A minibinder for a Baoshanvirus oxidoreductase

A phenylalanine presented its aromatic ring from a helix of the target, a Baoshanvirus oxidoreductase, at the site occupied by a 64-residue minibinder. All structures and binding outcomes here were computed, and none was measured.

Target sequence: MEELKSLKEVEVEKDSQDNLILFISQNNCGKCTVLEFGIPSYMDALELDIPVAHINIDDLEEGRELAEDYYELTSTPTLIAYKKGEQVGRQNSVEGIQQLDALVKDLGISLS

Starting binder: NLTEREREAEFFDRIMEEVFERAVEYGASPAALRRLLSGSREAAREKGFPAGDRLTRRVEEYLQ

Computed backbone of the complex, before any changes:
């Protein structure tokens, strides 16, 4: 995963990648901590070459409140899929790996 | 009543088992499944979770 420190870095990454999954986390989030390992494990095991960027809203240069407003954030972990910089999928409150499958399908990538 | 750490560990075990199931459905090689297991054990060690044996048993049963 690519660790980003600002919303500006996220926008640059979105514009430079054909496909991007954004992983949004916060401090004191146990599910976020698990998905830091679960997402790369999923990608490696299924041999998916999808870039994943990670931001922790408590560590962002622009501050937590701006990030919450910008992403209309209601929960963490949240995953957003972008295709050529456009949001094509989103999963709030990720509870399982099947939500990653959904995002990969939103990107138009076959899982067979 | 589980502690926060115990809830994290249970979620970790569930996620890793789900990744295993998806990898098997995808047709992952034995080498890929062993890599998943070793990565899961390393991650659990780093986070201080108990060494989970559920994924180990599932991988070993599948490869036997």
């Amino acid at each position: 995963m690519e660790e980003l420190k600002s919303l500006k870095e996220v926008e640059v990454e979105k514009d430079s990648q054909d496909n991007l999954i954004l992983f949004i986390s916060q401090n004191n989030c146990g599910k976020c901590t698990v998905l830091e390992f679960g997402i790369p494990s999923y990608m490696d095991a299924l041999e998916l070459d999808i870039p994943v960027a990670h931001i922790n809203i408590d560590d962002l240069e622009e501050g937590r409140e701006l990030a919450e407003d910008y992403y209309e954030l209601t929960s963490t972990p949240t995953l957003i899929a972008y295709k050529k910089g456009e949001q094509v999928g989103r999963q709030n409150s990720v509870e399982g790996i099947q939500q990653l499958d959904a995002l990969v399908k939103d990107l138009g990538i076959s899982l067979s | 009543n589980l502690t926060e750490r115990e809830r994290e560990a249970e979620f970790f075990d569930r996620i890793m088992e789900e990744v295993f199931e998806r990898a098997v459905e995808y047709g992952a090689s034995p080498a890929a499944l062993r890599r998943l297991l070793s990565g899961s054990r390393e991650a659990a060690r780093e986070k201080g979770f108990p060494a989970g044996d559920r994924l180990t048993r599932r991988v070993e049963e599948y490869l036997q």

That ring, the target's Phe37, met the binder's Phe12, Met16 and Ala43. The binder's first helix made most of the contacts, running from the target's Gly30 and Val34 to Ile97 and Asp101, while its second helix reached the target's Asp44. Each round altered the best design so far, called the baseline.

Round 1. The p.Arg35Tyr variant's predicted binding fell far below the baseline's. Arg35, on the binder's second helix, had formed a salt bridge with the target's Asp44, which tyrosine only grazed. Losing the charge pair was the likely cost, although the binder's Val19 also gave up the target's Ile97 as Arg22 picked it up.

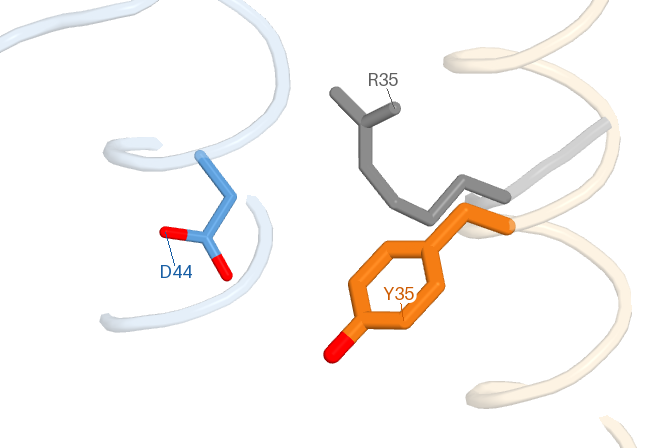
The p.Arg35Tyr substitution beside target Asp44, with the old side chain gray, the new one orange and target residues blue. The close-ups each come from a single predicted structure, whose polar contacts are dashed; the text counts only contacts that most of the models share.

Round 2. According to the structural model, p.Phe11Glu + p.Phe12Tyr + p.Glu18Ile sharply decreased binding. No reliable pose emerged. The two phenylalanines had covered the target's Val34 and its neighbours, and Glu18 had hydrogen-bonded to the backbone of target Ile97. A charge against nonpolar surface could have hurt, as could a lost hydrogen bond, but the effects were inseparable.

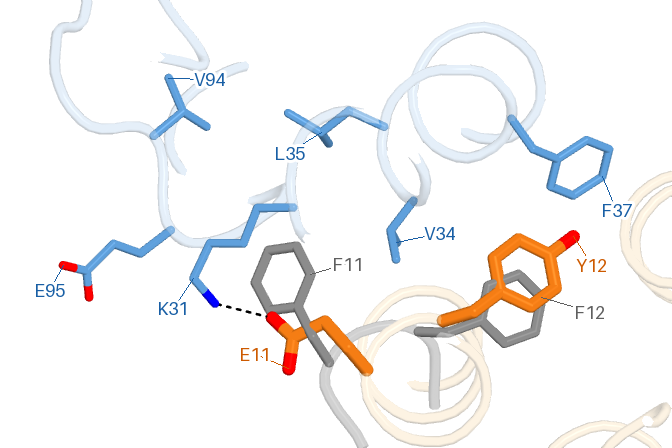
The p.Phe11Glu + p.Phe12Tyr substitutions near target Lys31, Val34, Phe37 and Glu95.

Round 3. With p.Phe12Met + p.Arg35Met + p.Glu46Leu in the binder, predicted affinity dropped steeply. Met12 kept the target's Val34 but lost Phe37, and uncharged Met35 let go of Asp44. Binder position 46 made no lasting contact either way. The missing ring contact and salt bridge were both plausible causes.

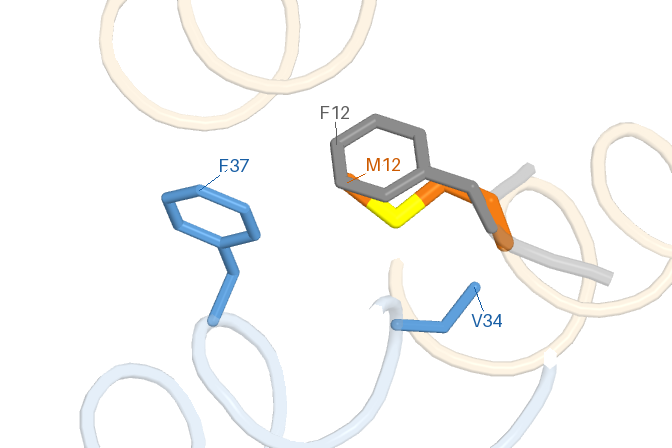
The p.Phe12Met substitution with target Val34 and Phe37.

Round 4. I read p.Ile15His + p.Ala28Trp + p.Lys47Val as a large loss for predicted binding. The binder could not be placed with confidence. Its Ile15 had rested on the target's Val34 and Gly96, its loop residue Ala28 had brushed Ala45, and its Lys47 had touched Thr33. Polar histidine or bulky tryptophan may have fitted badly, though neither was tested alone.

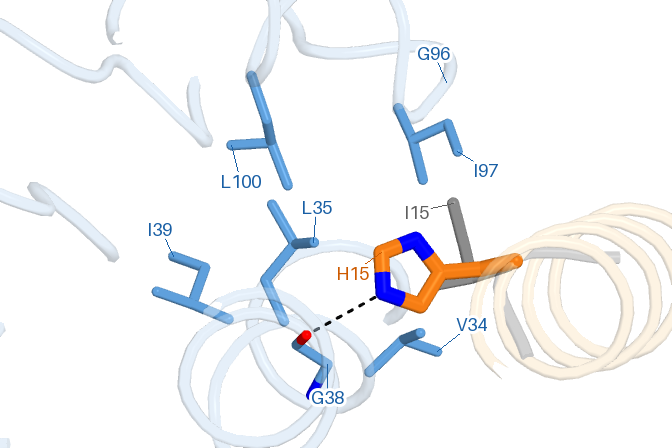
The p.Ile15His substitution among target Val34, Gly96 and Ile97.

Round 5. Against the baseline, p.Glu46Arg roughly tied on predicted affinity and was not kept. Neither side chain at this second-helix position held a contact with the target, which probably explained why reversing the charge mattered so little.

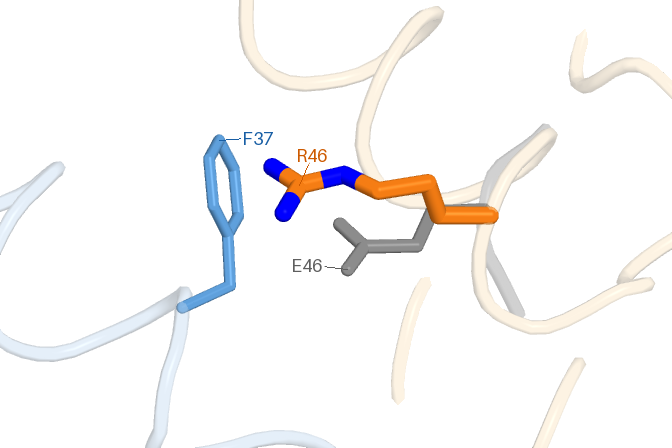
The p.Glu46Arg substitution, shown with target Phe37.

Round 6. The p.Glu8Leu + p.Phe11Leu + p.Arg35Lys variant badly underperformed the baseline in modelled binding. Leu8 still met the target's Gly30, but Leu11 fell short of Glu95 and Lys35 scarcely reached Asp44. Lysine thus preserved the charge without the salt bridge, perhaps for want of arginine's reach, though its share of the loss was unknown.

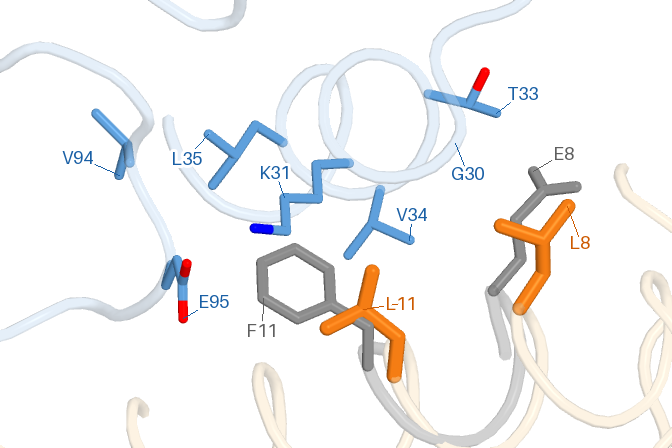
The p.Glu8Leu + p.Phe11Leu substitutions near target Gly30, Lys31, Val34 and Glu95.

Round 7. In the model, p.Arg22Gln increased binding, and the variant became the baseline. Arg22, on the binder's first helix, had lain against the target's Asp101 in a salt bridge, and glutamine made a hydrogen bond there instead. The contacts alone did not explain the gain. Possibly a shorter, neutral side chain sat more easily beside the nearby hydrophobic residues.

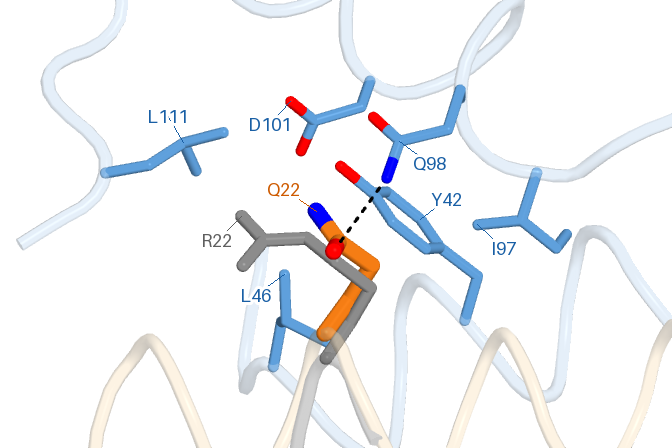
The p.Arg22Gln substitution with target Tyr42, Ile97, Gln98 and Asp101.

Round 8. Putting p.Glu8His + p.Phe12Tyr + p.Ala23Phe into the binder lowered predicted affinity greatly. The pose shifted. Where Ala23 had skimmed the target's Ala45 and Leu46, phenylalanine pressed against Ser41, Tyr42, Ala45 and Ile97. His8 lost the target's Gly30, Tyr12 lost Val34, and the binder's Phe11 left its usual partners for Thr33. I suspected that the new ring at 23 had levered the helix aside, but no variant isolated it.

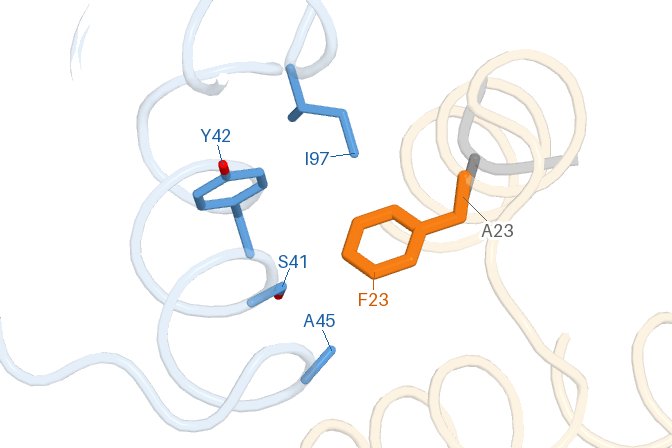
The p.Ala23Phe substitution near target Ser41, Tyr42, Ala45 and Ile97, with the old binder laid onto the new pose.

Round 9. To my eye, p.Glu18Gln + p.Val19Ile + p.Gln22Leu was a gain for predicted binding, and all three were carried forward. Gln18 preserved the hydrogen bond to the backbone of target Ile97. Ile19 kept valine's contacts with the target's Tyr42 and Ile97 and added Gly38 and Ser41. Leu22 traded the hydrogen bond to target Asp101 for packing against Tyr42, Gln98 and Asp101. Better nonpolar filling by the set probably outweighed that bond and the one the binder's Arg14 lost to the backbone of target Glu95.

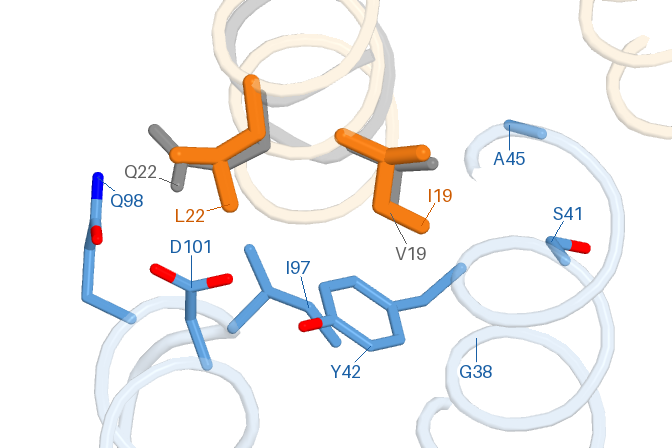
The p.Val19Ile + p.Gln22Leu substitutions with target Gly38, Ser41, Tyr42, Ile97, Gln98 and Asp101.

Round 10. Against the new baseline, p.Phe11Val + p.Leu22Trp + p.Ala32Val lost heavily on predicted affinity. There was no trustworthy pose to inspect. Valine may have been too small to replace Phe11 over the target's Lys31, Val34 and Glu95, or tryptophan too large beside Tyr42. The binder's Ala32 had been only marginally in contact with the target's Ala45 and Glu47.

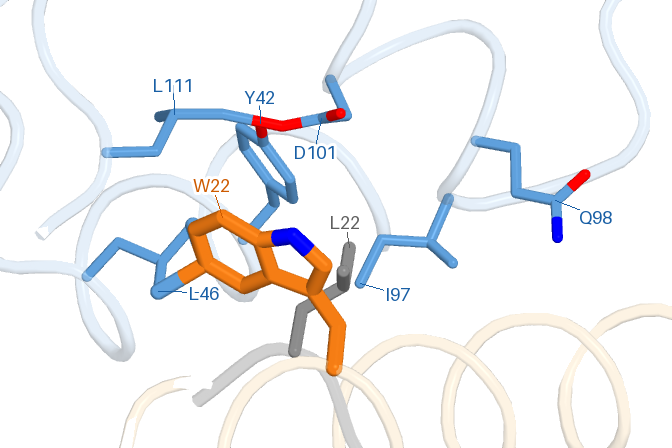
The p.Leu22Trp substitution near target Tyr42, Gln98 and Asp101.

Round 11. The p.Leu22Tyr + p.Gly39Leu + p.Ala43Asn variant's computed binding trailed the baseline's. Tyr22 retained the target's Gln98 and Asp101 but exchanged Tyr42 for Ile97. On the binder's second helix, Leu39 settled against the target's Phe37, which glycine had hardly met, and Asn43 stayed on that ring. Losing Tyr42 or placing an amide against an aromatic surface might each have contributed.

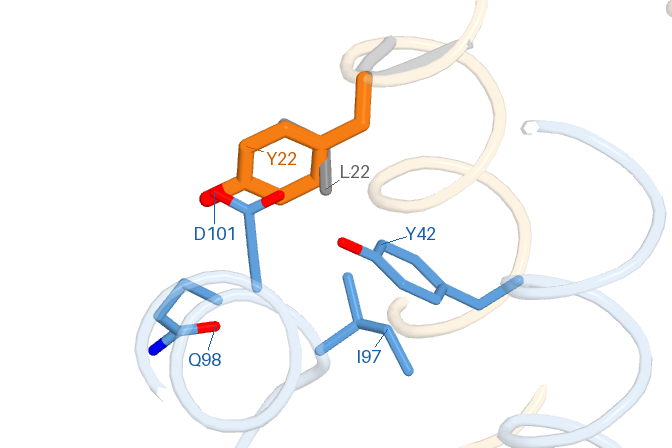
The p.Leu22Tyr substitution with target Tyr42, Ile97, Gln98 and Asp101.

Round 12. According to the model, p.Ala43Ile left binding essentially unaffected, so alanine stayed. Isoleucine also lay against the target's Phe37, and the binder's Lys47 joined it. However, the binder's Phe12 and Met16 lost that ring, with Met16 moving to target Ser41. The extra bulk seemed merely to redistribute the packing.

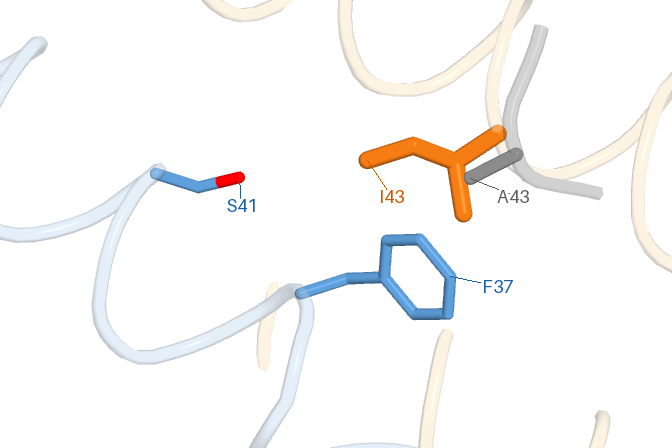
The p.Ala43Ile substitution beside target Phe37 and Ser41.

Round 13. When p.Phe11Ala went into the binder, predicted affinity fell. Phenylalanine had spanned the target's Lys31, Val34 and Glu95, whereas alanine just brushed Val34. The binder's Phe12 also lost target Phe37. This single substitution suggested that the large ring supplied useful packing and helped seat its neighbour.

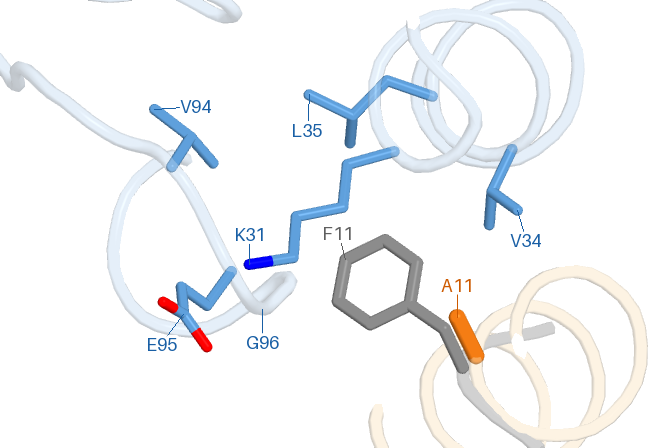
The p.Phe11Ala substitution near target Lys31, Val34 and Glu95.

Round 14. As I saw it, p.Ile15Asn was a loss for modelled binding. Isoleucine had nestled among the target's Val34, Gly96 and Ile97. Asparagine kept only Val34 as a packing partner and hydrogen-bonded to the Ile97 backbone, which apparently did not repay burying an amide in nonpolar surroundings.

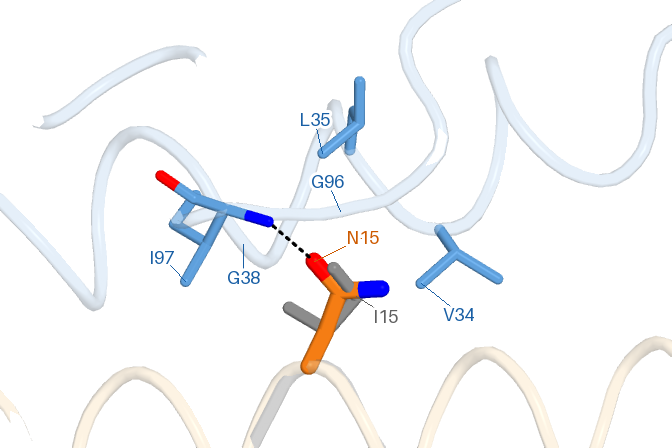
The p.Ile15Asn substitution with target Val34, Gly96 and Ile97.

Round 15. Against the baseline, p.Ile19Met lost on predicted affinity by a wide margin. Methionine touched the same target residues, Gly38, Ser41, Tyr42 and Ile97, but the binder's Leu22 came away from Tyr42. So small a change in contacts hardly accounted for the drop. Perhaps the longer, flexible chain fitted less snugly than branched isoleucine.

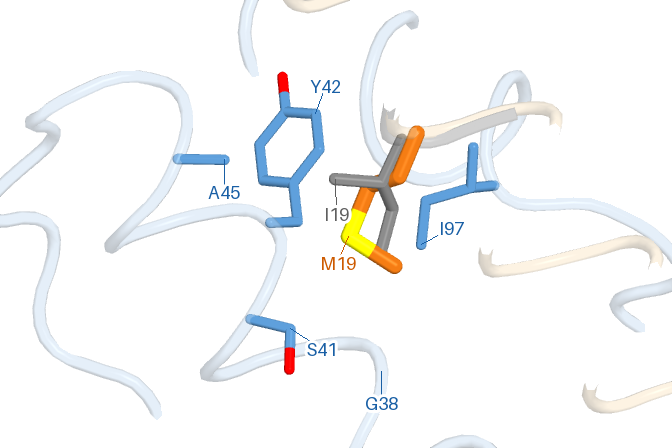
The p.Ile19Met substitution among target Gly38, Ser41, Tyr42 and Ile97.

Round 16. The p.Ile15Leu variant's predicted binding paralleled the baseline's, and isoleucine was retained. Leucine lost the target's Val34 but held Gly96 and Ile97. Set beside the asparagine result, this implied that hydrophobic bulk mattered more here than the exact branching.

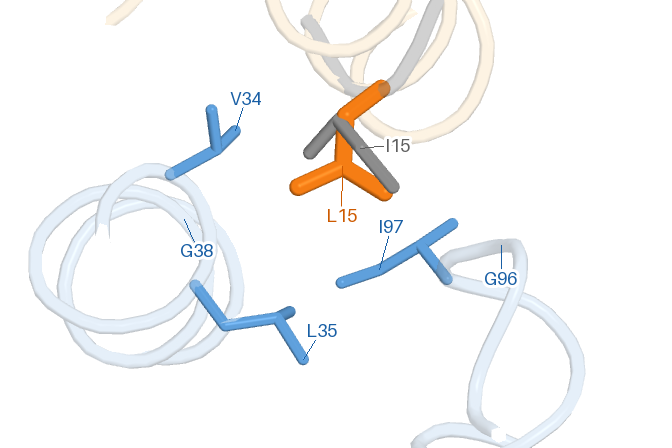
The p.Ile15Leu substitution near target Val34, Gly96 and Ile97.

Round 17. In the structural model, p.Arg14Lys left binding about where it was and was not adopted. Lysine hydrogen-bonded to the backbone of target Glu95, which arginine by then only skimmed. Such a bond, probably competing with water at the rim of the interface, seemed to be worth little.

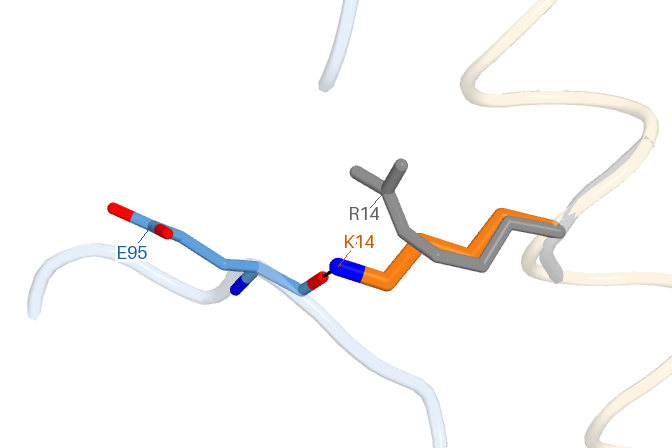
The p.Arg14Lys substitution beside target Glu95.

Round 18. With p.Ile19Trp in the binder, predicted affinity plunged. The model found no dependable pose. Isoleucine had fitted between the target's Gly38, Ser41, Tyr42 and Ile97, a space most likely too tight for an indole ring.

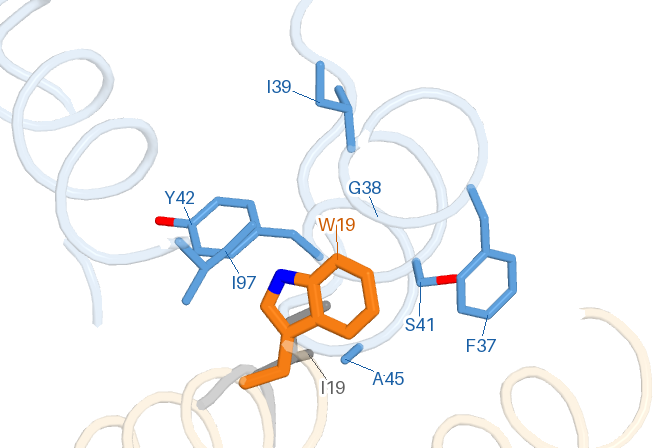
The p.Ile19Trp substitution near target Gly38, Ser41, Tyr42 and Ile97.

The best design was the one from round 9, which differed from the start by p.Glu18Gln + p.Val19Ile + p.Arg22Leu. It had a confidently modelled interface and far better predicted binding than the starting binder.

Final binder: NLTEREREAEFFDRIMEQIFELAVEYGASPAALRRLLSGSREAAREKGFPAGDRLTRRVEEYLQ

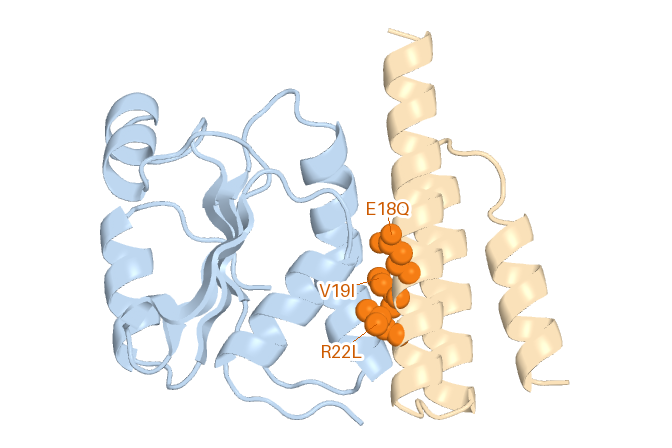
The final complex, with the target pale blue, the binder pale orange and the side chains that differ from the start as orange spheres.

For this target, the predictions favored a hydrophobic stripe along the binder's first helix: phenylalanine at 11 over the target's Val34, isoleucine or leucine at 15 by Gly96, and isoleucine at 19 between Tyr42 and Ile97. At binder position 22, glutamine beat arginine despite the target's acidic Asp101, and leucine did better still in combination with Gln18 and Ile19. The binder's Phe12, Met16 and Ala43 covered the target's Phe37, and its Tyr26 closed the far end against Leu46, though these were less directly tested.

The favored designs also kept polar anchors, with binder Arg35 paired to target Asp44 and a side chain at binder position 18 bonded to the backbone of target Ile97. The predictions argued against shrinking position 11, making 15 polar, putting methionine or tryptophan at 19, or giving up Arg35. Aromatic rings at 22 and 23 also looked unfavorable, but were seen only alongside other substitutions.